# Fitting an antibody to a lysine-rich surface

Lysine poses a double problem for a binder: its charged tip needs water or a polar partner, while its hydrocarbon stem can lie against nonpolar groups. This site, on a DUF5615 domain-containing protein from Ekhidna, mixes lysines with acidic residues, hydrophobic side chains and exposed backbone. The binder is an antibody Fv. All structures here, and all gains, losses and neutral effects, are computed rather than measured.

Target: MTKCFLKVKFIIDENISPQVAVIFRSHGLHAYHINEMKSNKKQRVKDDQLRSLTIHKGYIIVTKDDDFVKSFVSRKIPEKLIFVYGLEQKESLLTRMEEVIPDLTPLLEKHDFIEINAHEVRFPFAD

Starting antibody: VH: EVQLLESGGGLEQPGGSLRLSCVVSGFTIKNYLMNWVRQAPGKGLEWVAIIGLVGSNKYHADSVKGRFTISRDDSKNTLFLQMNNLRAEDTAVYYCTTLRPDDNDKLIEFWGQGTLVTVSS VL: DIVMTQSPLSLPVSPGEPASISCRSTQSLTSGGINFLDWYLQKPGQSPQLLIYLASNRASGVPDRFSGSGSGTYFTLKISRVEAEDFGVYYCVQFLGPPPTFGQGTKLEIK

Predicted starting complex, target first:
Amino acid sequence: MTKCFLKVKFIIDENISPQVAVIFRSHGLHAYHINEMKSNKKQRVKDDQLRSLTIHKGYIIVTKDDDFVKSFVSRKIPEKLIFVYGLEQKESLLTRMEEVIPDLTPLLEKHDFIEINAHEVRFPFAD
Amino acid sequence: EVQLLESGGGLEQPGGSLRLSCVVSGFTIKNYLMNWVRQAPGKGLEWVAIIGLVGSNKYHADSVKGRFTISRDDSKNTLFLQMNNLRAEDTAVYYCTTLRPDDNDKLIEFWGQGTLVTVSS
Amino acid sequence: DIVMTQSPLSLPVSPGEPASISCRSTQSLTSGGINFLDWYLQKPGQSPQLLIYLASNRASGVPDRFSGSGSGTYFTLKISRVEAEDFGVYYCVQFLGPPPTFGQGTKLEIK
Repeated sequence: MTKCFLKVKFIIDENISPQVAVIFRSHGLHAYHINEMKSNKKQRVKDDQLRSLTIHKGYIIVTKDDDFVKSFVSRKIPEKLIFVYGLEQKESLLTRMEEVIPDLTPLLEKHDFIEINAHEVRFPFAD
Repeated sequence: EVQLLESGGGLEQPGGSLRLSCVVSGFTIKNYLMNWVRQAPGKGLEWVAIIGLVGSNKYHADSVKGRFTISRDDSKNTLFLQMNNLRAEDTAVYYCTTLRPDDNDKLIEFWGQGTLVTVSS
Repeated sequence: DIVMTQSPLSLPVSPGEPASISCRSTQSLTSGGINFLDWYLQKPGQSPQLLIYLASNRASGVPDRFSGSGSGTYFTLKISRVEAEDFGVYYCVQFLGPPPTFGQGTKLEIK
């Protein structure tokens, strides 16, 4: 039997470069930047709106906003989260995210919460 | 080929219990949200319950809250609905559903054929 | 709960004609520029199928003749030229927050 690849769905939060979604897609991941999901109106997306998408559409959130970490811990919303920090420059962010991509799907099968910074990938709630 | 197959429906008395199963093939449900939606005969659609990617979050419609429980067993690739204290208004075809991206970055939603639950005296 | 009201409830059309179905909500479904509304079709004797998600995005395999638009409390599904396989009952559903709620349905039927 040919191996079935798990296709996870990502939303890249507006505090992260939209180019991250492009890089994710170029490596076969299903990812949208939140701005790609908007209609013709320009508005800022609030955290509660992203949480609703995780509940009803099953998206995994990629964000720099630690409010998602707090709601993950307290409410398990979202149920899976990628938290990015310490990557202020666009070039270093894009390079680092591309570097991590081959590992993301296997890691998300084992972990609900992944932290990514310039030097490491961390699993703060792993046993 | 993805298939969702509901089972466990049937005739039951008010106050009785049923357990619905949805066995999925051609697709691994781990890390995908799963839903139950029902349709009373000749009526429209009604959302019943959602279970999250991991199963930590379960949400039920107010009409079934406290009586129905959604659950999942990812090792068996199966979604469940435990239905207790059944009422006549629970009579419906029950569908399981799940949503994922396709190879072209569009969303595709899979539905089972449904299983009929009839609650009558 | 957010109430969804569809119009018309029944829409007789001949193949080749356009069709337009509307859906109204008791609260705005637009938040952060995202429209929390989907459209479904249930063909006779079949399970429902997703047509349009987030008001305007066609689901996998849905032909270009289907389009969705709208914002706020008013949304429209249009079929540019109705084909034989398009007949059935169309539902809108909101998912701005739990619980999701469906409209009552619009039956698209052959004239």

H: and L: mark heavy- and light-chain residues, numbered sequentially along each chain. Residues without a prefix belong to the target. Each variant is built on and compared with the reference, the best design so far.

## Around Q49 and S52

What happens to binding when the antibody carries L:S31F and L:P99K? It probably improves, and this variant becomes the reference. In CDR-L1, phenylalanine keeps serine's packing against Q49 but gives up its hydrogen bond. In CDR-L3, the lysine only grazes H56, where proline had no steady contact. Nearby, L:F36 gains contact with S52. Neither substitution can be credited alone.

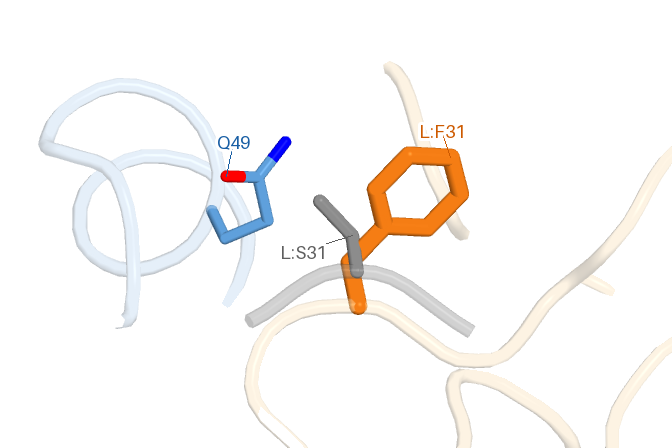
L:S31F beside Q49, with the old side chain gray, the new one orange and target residues blue, as in all close-ups. Throughout, dashed lines are the polar contacts of just the one model drawn; the text goes by what most predictions agree on, which may be fewer bonds.

Are H:L107D and L:L96H together favourable or unfavourable? Strongly unfavourable, by prediction. Previously, H:L107 in CDR-H3 rested against K57, and the backbone of L:L96 hydrogen-bonded to S52. The variant has no reliably modelled complex, so new contacts are unknown. Aspartate might seem a natural partner for K57, but it may be a poor replacement for leucine's nonpolar surface.

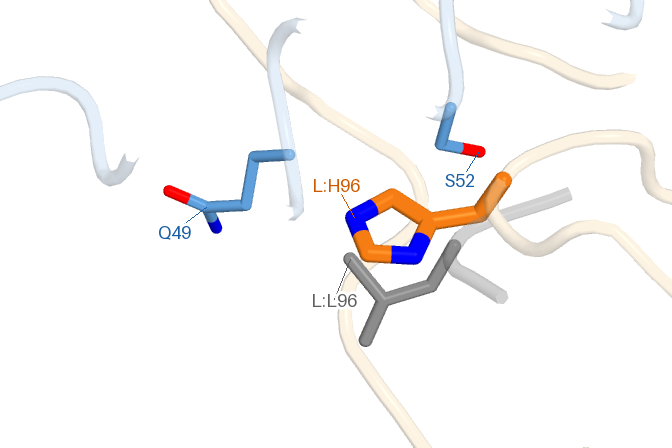
L:L96H with target residues Q49 and S52.

Does L:F36Y raise binding? No, it is predicted to lower it. The added hydroxyl on this CDR-L1 ring bonds to the Q49 backbone, and packing on Q49 and L53 remains, but contact with S52 goes. The new bond may not repay the cost of taking a hydroxyl out of water.

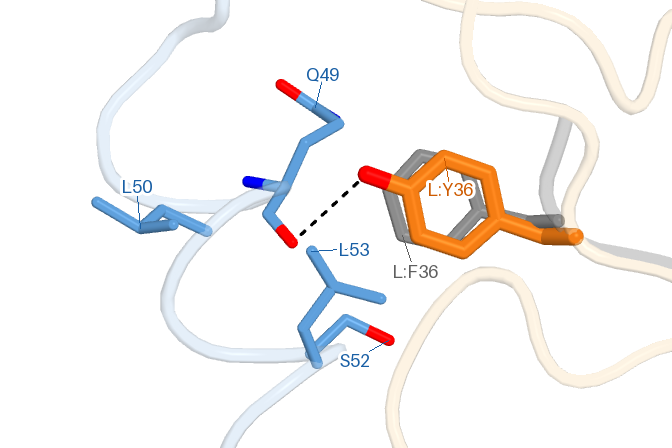
L:F36Y with Q49, L50, S52 and L53.

With H:N104D and L:F31S, is binding increased, decreased or unchanged? Increased, in the model, and both substitutions join the reference. The restored serine still packs on Q49 and now hydrogen-bonds to the K46 backbone, while the L:L96 backbone gains a bond to Q49. H:104 in CDR-H3 has no steady target contact either way, though its new negative charge could suit this basic surface from a distance. Their separate effects are unknown, but phenylalanine at L:31 appears dispensable.

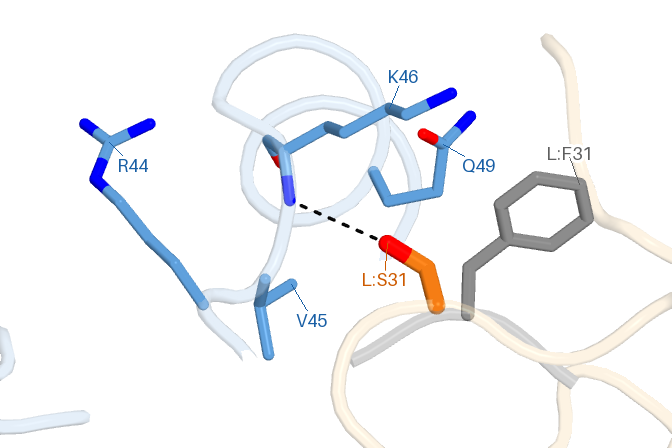
L:F31S with R44, V45, K46 and Q49.

## The glycines of CDR-H2 and CDR-L1

How does binding respond to H:G52H? It probably deteriorates sharply. Glycine here in CDR-H2 hardly reaches E79, whereas histidine packs on T54, I55 and E79 and hydrogen-bonds to E79 and the T54 backbone. However, H:S56 loses a bond to E79 and H:I50 loses contact with H56. The ring may win its contacts by displacing its neighbours.

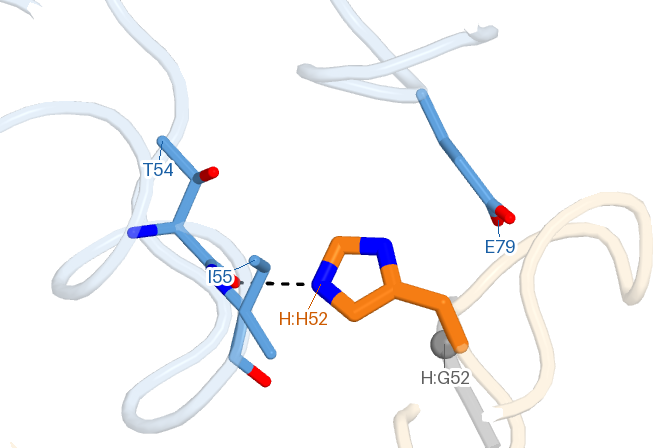
H:G52H with T54, I55 and E79.

Is the pair H:D102E and L:G32R favourable? It is predicted to be very unfavourable. The CDR-H3 glutamate forms a salt bridge with K7 and a backbone bond to H30, which aspartate only brushed. In CDR-L1, arginine replaces light contact with packing on R44 and V45, but brings its positive charge near K46, and L:S31 loses its bond there. Repulsion and crowding plausibly outweigh the salt bridge.

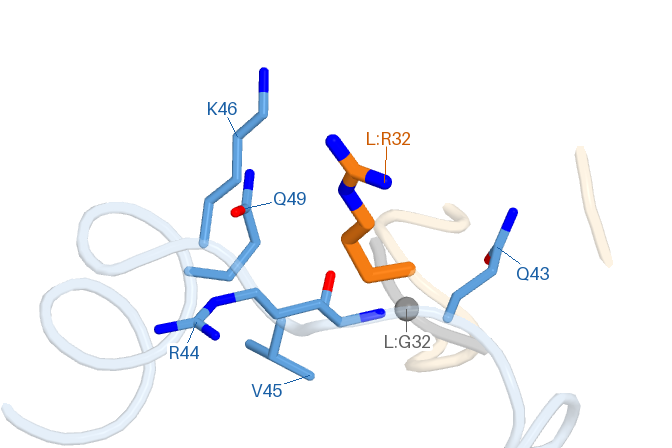
L:G32R with Q43, R44, V45, K46 and Q49.

Do L:G32Q and L:K99T raise binding? They don't; predicted binding falls steeply. Glutamine packs on Q43, R44 and V45, while threonine, like lysine, just skims H56. Elsewhere, H:L33 and H:I50 lose their packing on H56. Since glutamine is uncharged, repulsion at L:32 cannot explain both this result and the last. Bulk could, although the accompanying substitutions leave that uncertain.

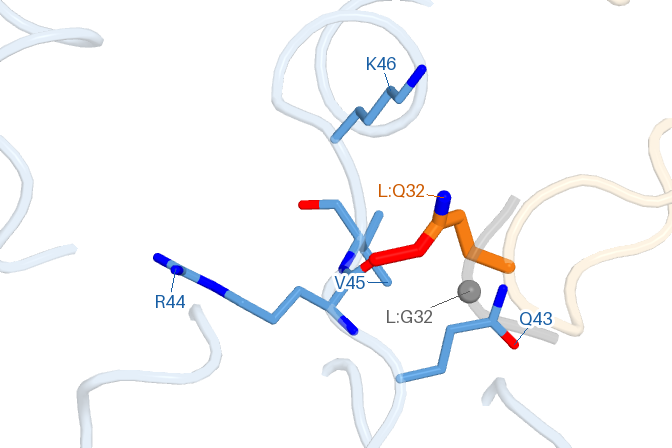
L:G32Q with Q43, R44, V45 and K46.

Does H:G55L increase binding, decrease it or leave it unchanged? The prediction is a decrease. Glycine's backbone hydrogen-bonds to E79, but leucine makes no steady contact, and the adjacent H:S56 loses its own bonds to E79. Glycine allows backbone angles that other residues resist, and this turn may need them.

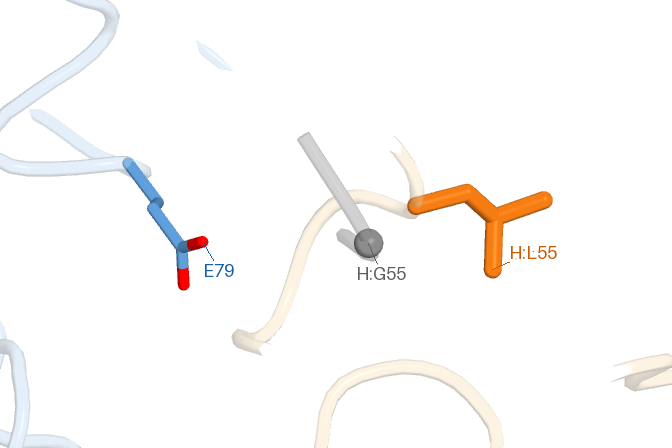
H:G55L with E79.

What happens with H:P101H and L:G32Y? Binding probably deteriorates greatly. In the reference, the CDR-H3 proline packs on K7, V8 and H30, and L:G32 lies lightly against the loop around Q43. No dependable pose emerges for the variant. Another large residue at L:32 fits the crowding explanation, but losing the rigid proline could matter as much.

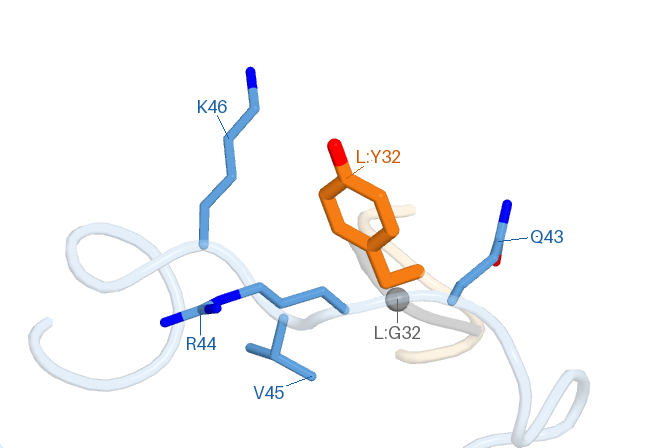
L:G32Y with Q43, R44, V45 and K46.

Are L:G33F and L:L54F favourable or unfavourable? Markedly unfavourable, as computed. L:G33 had hydrogen-bonded backbone to backbone with S39, and L:L54 in CDR-L2 sat at the fringe of M37, L53 and Y59. The variant's placement is too uncertain to interpret. A ring at L:33 might obstruct that close backbone approach, though either substitution could be responsible.

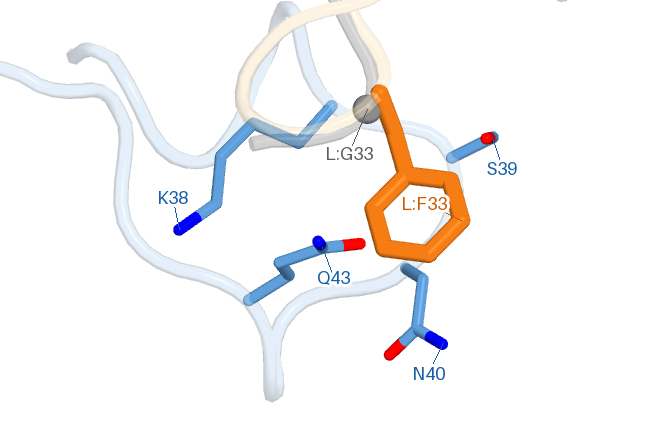
L:G33F with K38, S39, N40 and Q43.

## Around E79 and K57

Does H:L53Q raise binding? It is predicted to, and the variant becomes the reference. This CDR-H2 position keeps its backbone bond to E79 but stops packing on G58. Meanwhile, H:N31 gains a bond to the E109 backbone and H:V54 reaches D112. Glutamine makes no steady side-chain contact, so the benefit may be indirect, through how the loops settle.

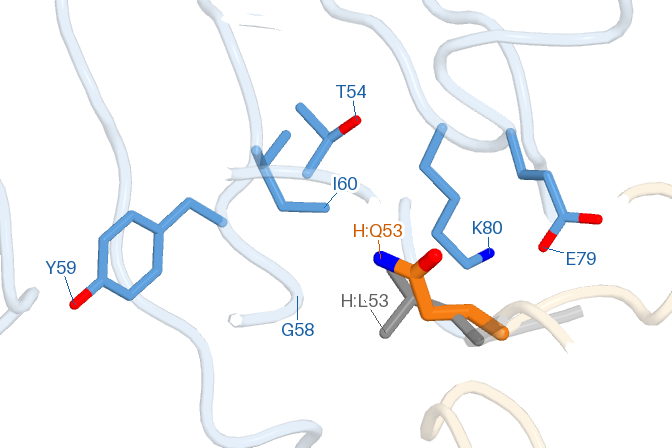
H:L53Q with T54, G58, Y59, I60, E79 and K80.

With H:Q53S and H:L107I, does binding rise, fall or hold? It is predicted to stay about level, so the reference stands. Serine preserves the backbone bond to E79, and isoleucine packs on K57 as leucine does. Unless opposing effects cancel, H:53 accepts another polar residue and H:107 another branched hydrocarbon.

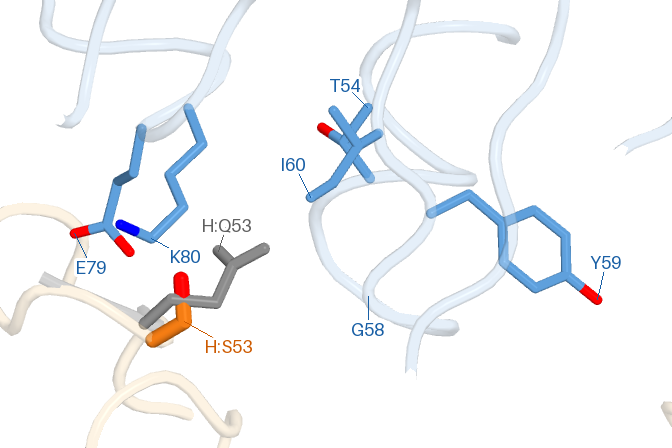
H:Q53S with T54, G58, Y59, I60, E79 and K80.

What does L:D38E do to binding? It probably weakens it. Both acids form a salt bridge from CDR-L1 to K57, but with glutamate, L:I34 loses contact with K38 and L:G97 loses its backbone bond to S52. The extra methylene may keep the charge pair at the expense of the surrounding fit.

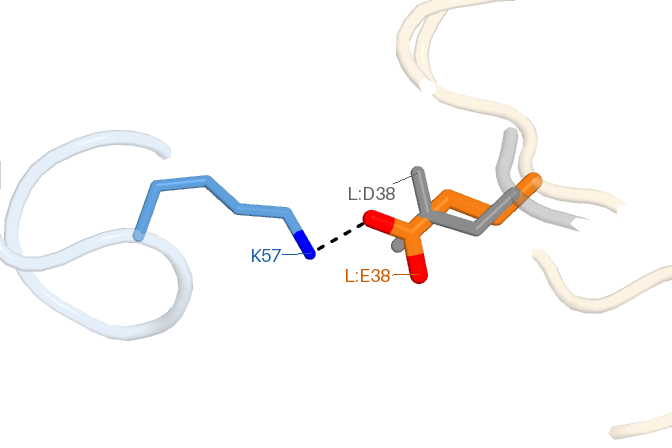
L:D38E with K57.

Is it favourable to combine H:L107R and L:G97I? The prediction is strongly unfavourable. These replace the leucine against K57 and a CDR-L3 glycine whose backbone bonds to S52 and H56, and no trustworthy complex results. Arginine could repel K57, and isoleucine could strain the loop. Both variants with a charge at H:107 fare badly, although each carries another substitution.

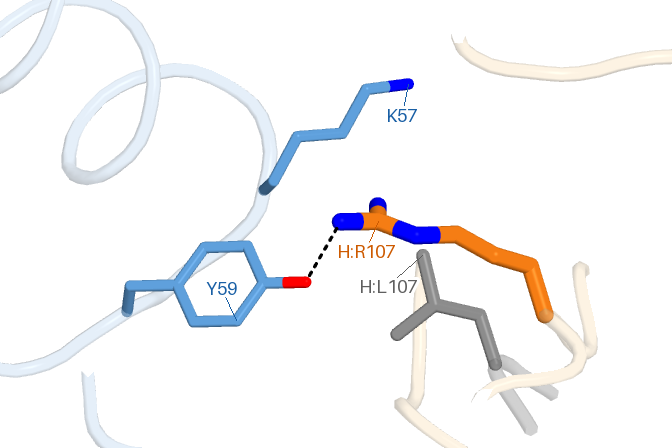
H:L107R with K57 and Y59.

## CDR-H1 and CDR-L1

Does H:N31G raise binding? No, predicted binding is roughly flat, and the reference is retained. This CDR-H1 asparagine packs on L6 and K80 and hydrogen-bonds to K80 and the E109 backbone, whereas glycine scarcely touches L6. H:Q53 gains packing and a hydrogen bond at G58, which may compensate. The lost bonds may also be worth little more than bonds to water.

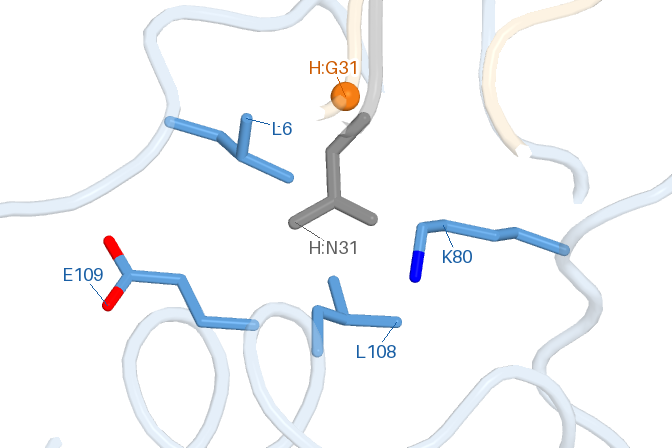
H:N31G with L6, K80, L108 and E109.

On the present reference, does L:F36Y increase binding, decrease it or leave it unchanged? It again decreases predicted binding. Tyrosine retains packing on Q49 and L53, bonds to the Q49 backbone and this time also contacts S52, while L:L96 loses its bond to Q49. Lost S52 contact therefore cannot explain both results. A poorly accommodated hydroxyl could.

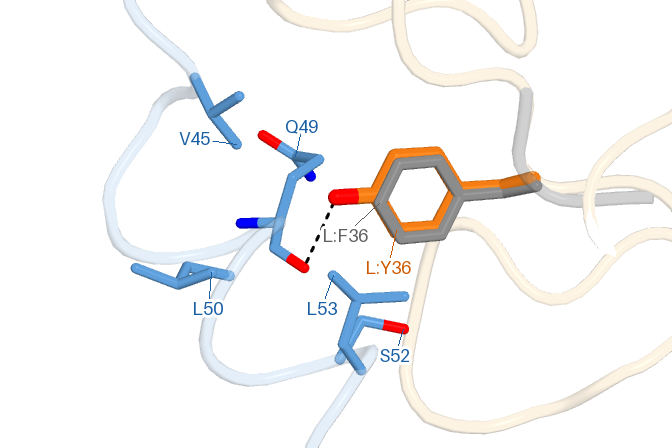
L:F36Y with V45, Q49, L50, S52 and L53.

## What the target wants

The best design overall is the reference established by H:L53Q, which also carries H:N104D and L:P99K. It is predicted to bind far better than the starting antibody, with a confidently modelled interface.

Final antibody: VH: EVQLLESGGGLEQPGGSLRLSCVVSGFTIKNYLMNWVRQAPGKGLEWVAIIGQVGSNKYHADSVKGRFTISRDDSKNTLFLQMNNLRAEDTAVYYCTTLRPDDDDKLIEFWGQGTLVTVSS VL: DIVMTQSPLSLPVSPGEPASISCRSTQSLTSGGINFLDWYLQKPGQSPQLLIYLASNRASGVPDRFSGSGSGTYFTLKISRVEAEDFGVYYCVQFLGPKPTFGQGTKLEIK

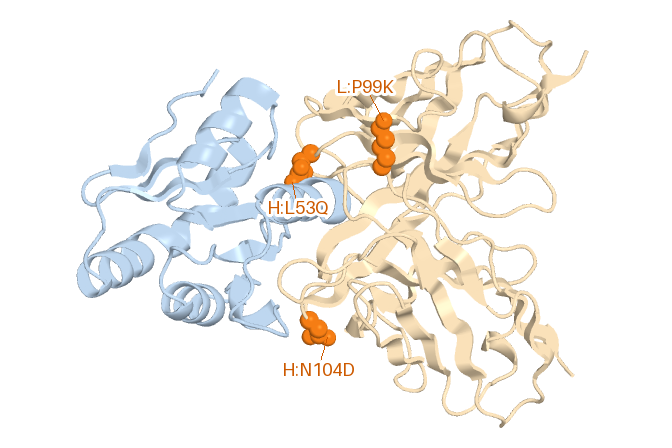
The final complex, with the target pale blue, the antibody pale orange and side chains that differ from the start as orange spheres.

The predictions favor surrounding K57 with both kinds of partner: the short acid L:D38 for its charge, and nonpolar H:L33, H:L99, H:L107 and L:F95 for packing. H:D103 and H:D105 pair with K7 and K9, beside the packing of H:P101. Against Q49 and L53, phenylalanine is preferred to tyrosine at L:36.

Backbone bonds carry much of the remaining interface: H:53 through H:57 to E79, and L:95 through L:98 along Q49, S52 and H56. The predictions favor glycine at H:52 and H:55 and, on the evidence of paired substitutions only, at L:32, L:33 and L:97. A polar residue suits H:53, while H:31 tolerates losing its side chain.

They weigh against bulk at those glycines, a longer acid at L:38 and, less certainly, charge at H:107. On this surface, an added hydrogen bond or salt bridge seems to count for less than preserving the fit of the loops around it.